# Fitting a minibinder to an acylphosphatase, swap by swap

The surface this binder covers is a loop and the start of the helix that follows it, on an acylphosphatase from Ditrysia. The binder is a 94-residue miniprotein that meets this patch with two helices. All the structures and binding effects here come from computation, with nothing measured.

Target sequence: MNSLLIITTVTSCLRLSSFSAATTVPMALRSVDFEVFGRVQGVFFRKYTKDQAEKLALKGWCRNTSKGTVEGQMQGPSDKVETMMNWLKTTGSPSSQIDKANFKNDKEISEYTFSNFDIRRDN

Starting binder: QNIEKMSPEEAYKFIKKRKEDFKKFIEVMKKEVKKHGKEEVKEILKTSRNMRKRIEKEIKFFEKNGLKGLEKILKELEKIEKEANKYFLKVQNQ

A model of the two together, with the target as the first chain:
Amino acid sequence: MNSLLIITTVTSCLRLSSFSAATTVPMALRSVDFEVFGRVQGVFFRKYTKDQAEKLALKGWCRNTSKGTVEGQMQGPSDKVETMMNWLKTTGSPSSQIDKANFKNDKEISEYTFSNFDIRRDN
Amino acid sequence: QNIEKMSPEEAYKFIKKRKEDFKKFIEVMKKEVKKHGKEEVKEILKTSRNMRKRIEKEIKFFEKNGLKGLEKILKELEKIEKEANKYFLKVQNQ
């Protein structure tokens, strides 16, 4: 009983340990699209957005739009995405005046689809 | 701000505030360019022009509705924008 069960138990423990380690490690990733309205162009908003995203280890992009907004996508752990959403609503760059921030396509994702956070060409 | 319902005193105060906000924007943007470089200078010039144009439109509305004494402020705005453009264009061309 103990010798064969010990071998089986050790194998099962190793499989369970490996399985448990694999199943307990991943944090859920979140993807959110955003558009920020107000005085957000010509105030370094994109530069400060990139710097803030990098501090939070978020991936994605942002750009100026022809209608005078800043839009983009961000991906990362949900708590970091929430921190960034609050920053986009309330803070922005020092000379920005944020009227509102809209968020859409807010969903869980299984992997990053961007490798960094970039400023893209204007839309 | 519903500028159509402002008394003359309220309108003058509003336009003075607009001018001070414009001056402050220029001062802050000079600091930001020193800190972050010149990549947004084109957009700063565009925003600066749009801010001055909006204030000018508000002044012209008040003048059309009988308010006087805003010409000095309009000339001051034009001078502020001209000096700002000179500064930022020089930075852009460096």

The target's loop runs Q41, G42, V43, F44, and its helix continues with F45, R46, K47, Y48. From the binder's first helix, M29, E32, V33 and H36 gather around target F44. The second helix brings E40, E43, I44 and T47 to the patch. Each variant is built on the incumbent, the best design so far, and compared with it.

## 1. E32->N/H36->D

With E32->N/H36->D, the binder is predicted to hold the target far more loosely. Originally, both binder residues rest against target F44 and hydrogen-bond to Y48, and H36 also touches K47. The variant has no reliable placement. Its smaller side chains may fall short of the aromatic rings, though neither swap can be singled out.

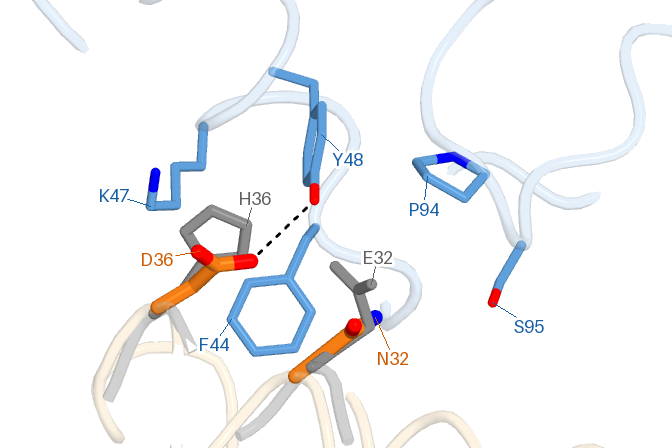
E32->N/H36->D near target F44, K47 and Y48, with old side chains in gray, new ones in orange and target residues in blue. Throughout, dashed lines are the polar contacts of just the one model drawn; a bond that most other predictions lack is treated as absent in the text.

## 2. E32->Y/E43->S

The modelled verdict on E32->Y/E43->S is a major setback. Binder E43 sits near target D122, another negative charge, so serine could ease a repulsion. But tyrosine puts a bulky ring where E32 fits against target F44 and Y48. No trustworthy complex emerges, leaving any benefit from the serine unknown.

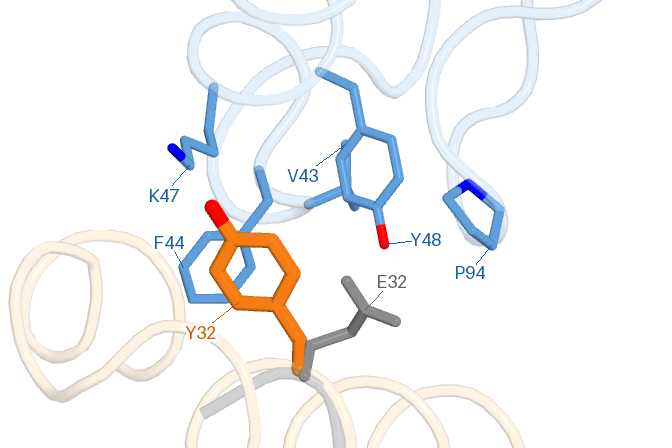
E32->Y beside target F44 and Y48, with the variant overlaid on the earlier pose.

## 3. E32->H

E32->H likely makes a much poorer binder than the incumbent. This lone swap replaces the glutamate that hydrogen-bonds to target Y48, and it is enough to leave the docking uncertain. Histidine can form hydrogen bonds too, so the site may depend on glutamate's charge or flexible shape.

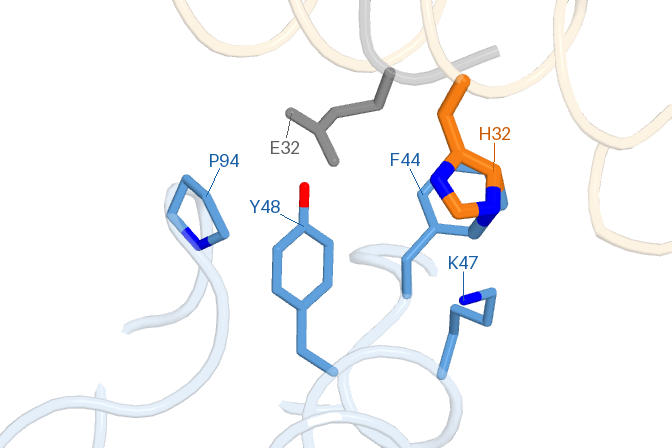
E32->H alongside target F44, K47 and Y48.

## 4. E32->R/K35->I

After E32->R/K35->I, predicted binding is severely impaired. Binder K35 only grazes target Y48, whereas E32 bonds to it, and the variant finds no convincing pose. Arginine brings positive charge into the neighborhood of target K47, a plausible but unproven source of trouble.

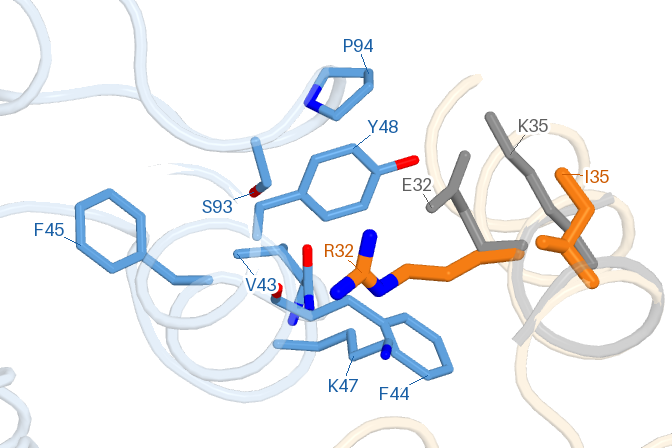
E32->R/K35->I near target F44, K47 and Y48, superimposed on the earlier pose.

## 5. E40->K

E40->K is expected to loosen binding drastically. Binder E40 forms a salt bridge with target R46, lies against F44 and hydrogen-bonds to its backbone. With lysine, the complex cannot be placed with confidence. A positive tip can neither pair with arginine nor accept a hydrogen bond from a backbone NH, which probably explains the loss.

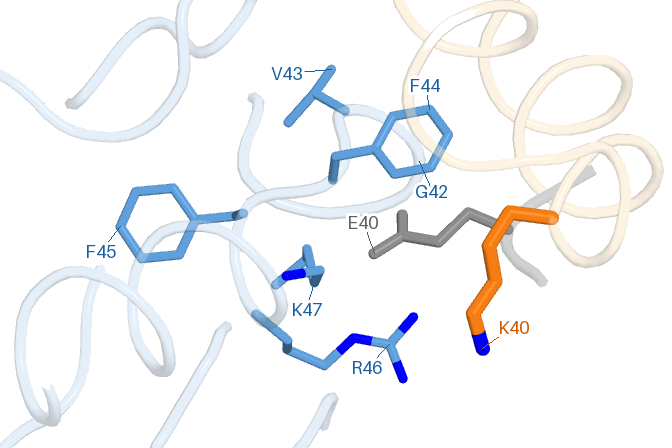
E40->K next to target F44 and R46.

## 6. F25->Y

For F25->Y, the prediction is a large improvement. The binder's phenylalanine only brushes target R39, G42 and V43. Tyrosine packs against V43 and hydrogen-bonds to the backbone of G42. The only addition is a hydroxyl, which seems to fasten a loosely seated ring to the loop. This variant becomes the incumbent.

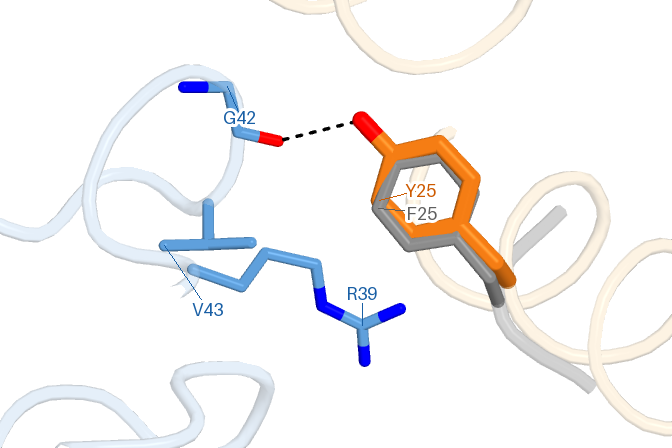
F25->Y beside target R39, G42 and V43.

## 7. Y25->Q/E32->D

Y25->Q/E32->D is likely a far weaker binder than the incumbent. The swaps replace the binder's ring at target G42 and V43 and shorten its acid at Y48, and no dependable pose results. Aspartate keeps the charge, so reach may matter at position 32, but losing the tyrosine could also account for the drop.

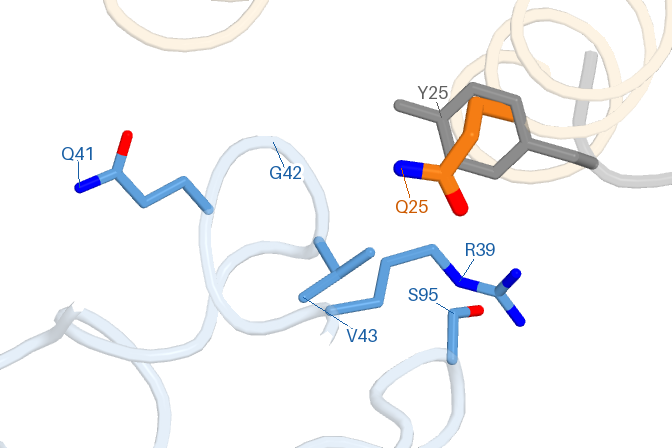
Y25->Q near target R39, G42 and V43.

## 8. Y25->I/E32->K

Y25->I/E32->K brings a steep decline in computed binding. Isoleucine has no hydroxyl to offer the target's G42 backbone, and lysine reverses the charge facing Y48. The binder's position becomes uncertain, and either change could be responsible.

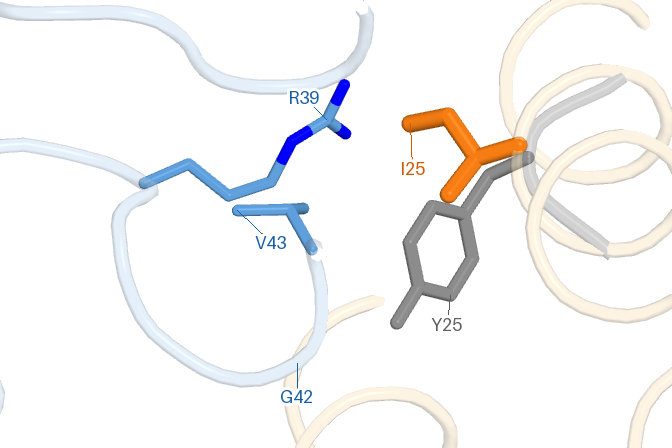
Y25->I by target R39, G42 and V43, with the variant placed on the earlier pose.

## 9. E40->D/T47->N

With E40->D/T47->N, the binder is predicted to grip more tightly. In the incumbent, binder E40 hydrogen-bonds to the target backbone at G42. D40 bonds to the backbone of G42, V43 and F44 and keeps the salt bridge with R46. Binder N47 preserves threonine's hydrogen bond to the Q41 backbone but gives up its packing against R39.

A loop's backbone NH groups can make a good nest for a carboxylate, so closer seating there may help. The swaps arrive together, however, and neither can claim the gain alone. Both carry forward.

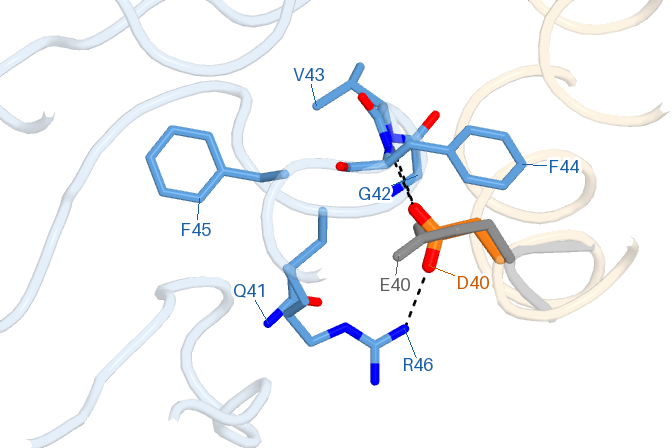
E40->D against target G42, V43, F44 and R46.

## 10. E32->H/H36->F

E32->H/H36->F amounts to a serious predicted setback. Binder H32 keeps glutamate's packing against target F44 and Y48, and even the hydrogen bond to Y48. F36 touches F44, K47 and Y48 as histidine does, but cannot hydrogen-bond to Y48. That missing bond may contribute, yet E32->H also fares badly alone. The contacts do not fully explain so large a drop.

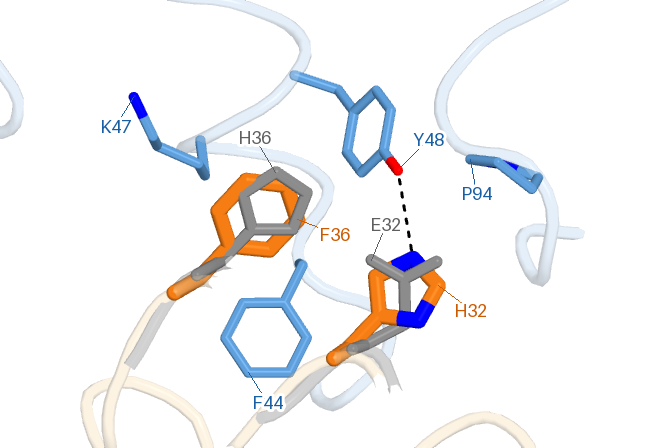
E32->H/H36->F facing target F44, K47 and Y48.

## 11. E32->W/G37->K

E32->W/G37->K is expected to bind much less well than the incumbent. Tryptophan puts a large ring system in glutamate's place against target F44 and Y48. Lysine replaces a binder loop glycine that just skims F44. No credible docking remains, perhaps through crowding or because the turn between the binder's helices needs glycine's flexibility.

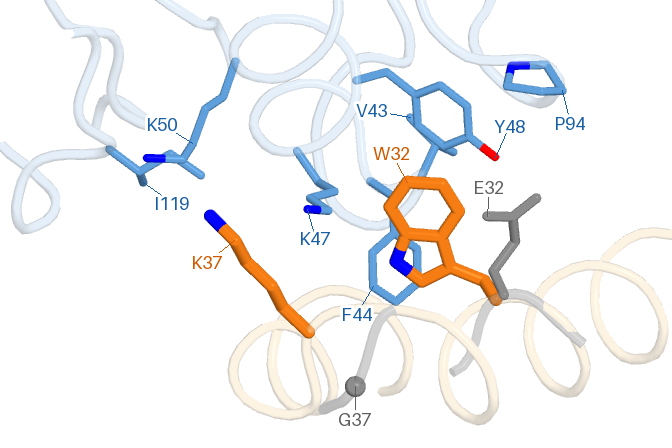
E32->W/G37->K around target F44, K47 and Y48, overlaid on the earlier pose.

## 12. H36->M/D40->L

The modelled effect of H36->M/D40->L is a severe impairment. Binder M36 still lies against target F44 and Y48, but loses histidine's K47 contact and Y48 hydrogen bond. L40 touches only F44, without the backbone bonds or the R46 salt bridge.

The whole binder shifts: its E32 leaves target F44 and Y48 to bond with S95, and its Y25 settles against G42. Greasy contacts apparently cannot hold the register that the polar groups set.

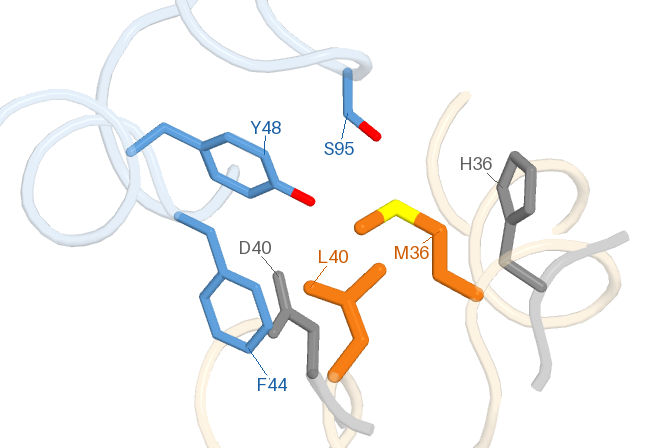
H36->M/D40->L with target F44, Y48 and S95, and the old binder laid onto the new pose.

## 13. V33->T/K35->Y

With V33->T/K35->Y, the computed hold on the target is far looser, and the pose is unresolved. Binder V33 packs against target F44, and threonine trades one of its methyls for a hydroxyl, which may suit that ring poorly. Tyrosine also adds bulk where binder K35 has only a glancing contact with Y48, so the cause stays open.

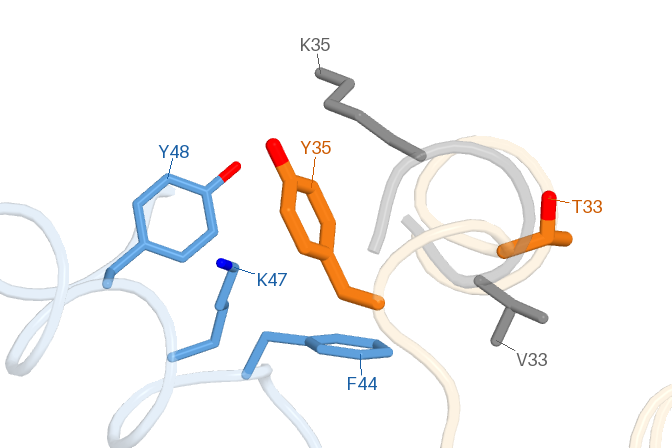
V33->T/K35->Y near target F44, K47 and Y48, superimposed on the earlier pose.

## 14. E32->P/H36->F

The prediction for E32->P/H36->F is a big step backward. Neither new side chain can hydrogen-bond to target Y48 as the binder's E32 and H36 do. Proline also lacks the backbone NH that a helix relies on and may distort this one. The variant has no well-defined place on the target.

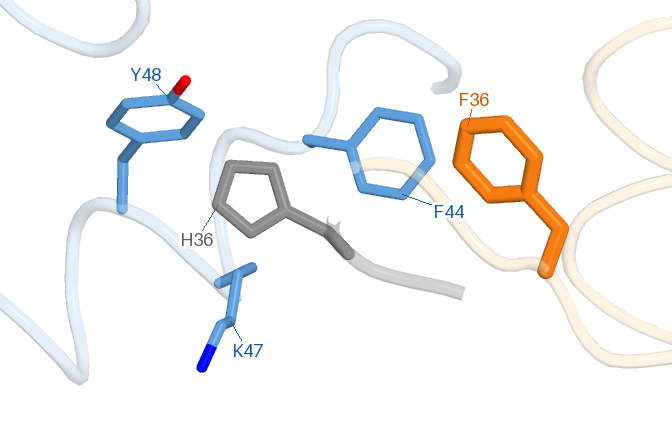
H36->F beside target F44, K47 and Y48, with the variant set on the earlier pose.

## 15. E32->F/M51->K

E32->F/M51->K probably binds much worse than the incumbent. Phenylalanine could in principle pack with target F44 and Y48, but it cannot supply glutamate's hydrogen bond. Lysine adds positive charge where binder M51 lightly meets target R39. With no reliable structure for the complex, both remain suspects.

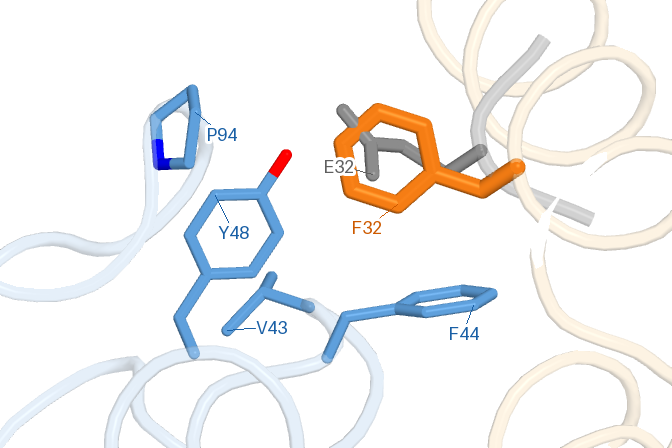
E32->F near target V43, F44 and Y48.

## 16. D40->E/E43->Y

D40->E/E43->Y enhances predicted binding. Binder E43 packs against target Q41 but sits close to the like charge of D122. Y43 keeps the Q41 contact, packs against N64 and D122, and hydrogen-bonds to D122. A likely repulsion gives way to an attraction, a reasonable explanation for the gain, though it is not tested alone.

The restored E40 keeps all of aspartate's contacts, so the backbone bonds to target G42, V43 and F44 do not require the shorter acid. Binder I44 loses its contact with F44. This variant takes over as incumbent.

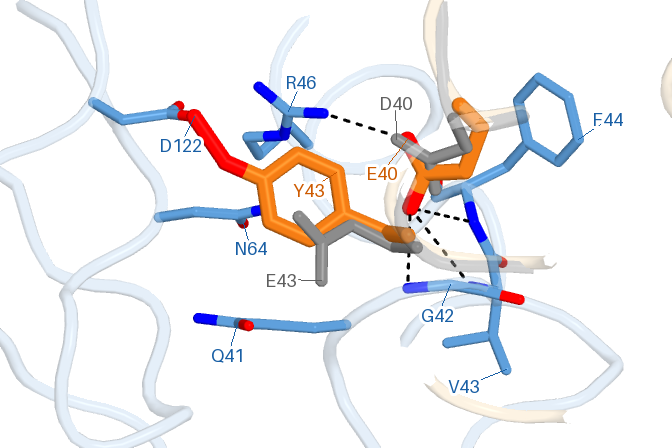
D40->E/E43->Y among target Q41, G42, F44, R46, N64 and D122.

## 17. K35->I/E40->D

With K35->I/E40->D, the binder is predicted to hold the target about as well as the incumbent. Lysine's faint touch on target Y48 goes, and isoleucine makes no lasting contact. D40 matches glutamate's backbone bonds and R46 salt bridge, while binder I44 regains F44. The two acids look interchangeable here, which points to Y43 as the likelier source of the previous gain. The incumbent stays.

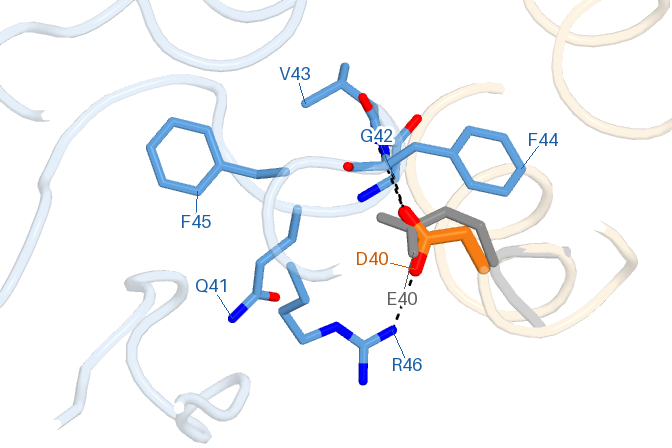
E40->D beside target G42, V43, F44 and R46.

## What this target wants from a binder

The best design overall is variant 16, predicted to bind far better than the start, with a confidently modelled interface. Its net changes are F25->Y/E43->Y/T47->N.

Final binder: QNIEKMSPEEAYKFIKKRKEDFKKYIEVMKKEVKKHGKEEVKYILKNSRNMRKRIEKEIKFFEKNGLKGLEKILKELEKIEKEANKYFLKVQNQ

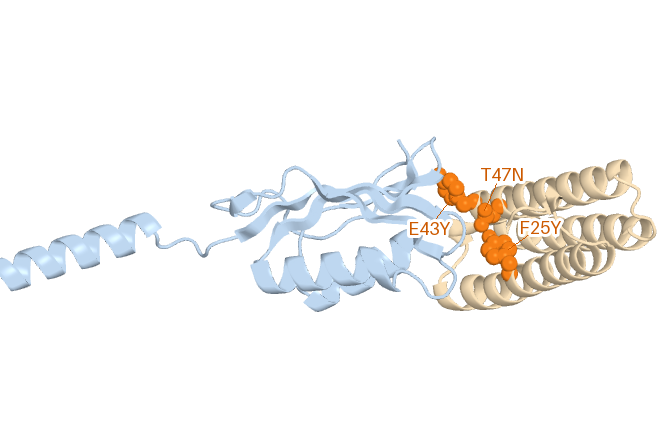
The whole final complex, with the target in pale blue, the binder in pale orange and side chains that differ from the start as orange spheres.

The predictions favor a binder that surrounds target F44 while hydrogen-bonding to the loop's backbone. At the center is an acid at binder position 40, glutamate or aspartate, which bonds to the backbone of target G42, V43 and F44 and pairs with R46. On its flanks, binder Y25 bonds to the G42 backbone, the clearest gain from a single swap, and N47 bonds to that of Q41, as threonine also can.

Binder M29, V33 and I44 supply nonpolar packing along the loop. E32 and H36 both pack against target F44 and Y48 and hydrogen-bond to Y48. Every variant replacing either scores far worse in the predictions, although only E32->H is tested alone. Facing target D122, the models favor a neutral hydrogen-bond donor such as Y43, and in the final design binder K42 also forms a salt bridge with that aspartate.

The predictions argue against a positive or purely greasy side chain at binder position 40, against trading away the polar pair at 32 and 36 for extra bulk, and, more tentatively, against an acid facing target D122.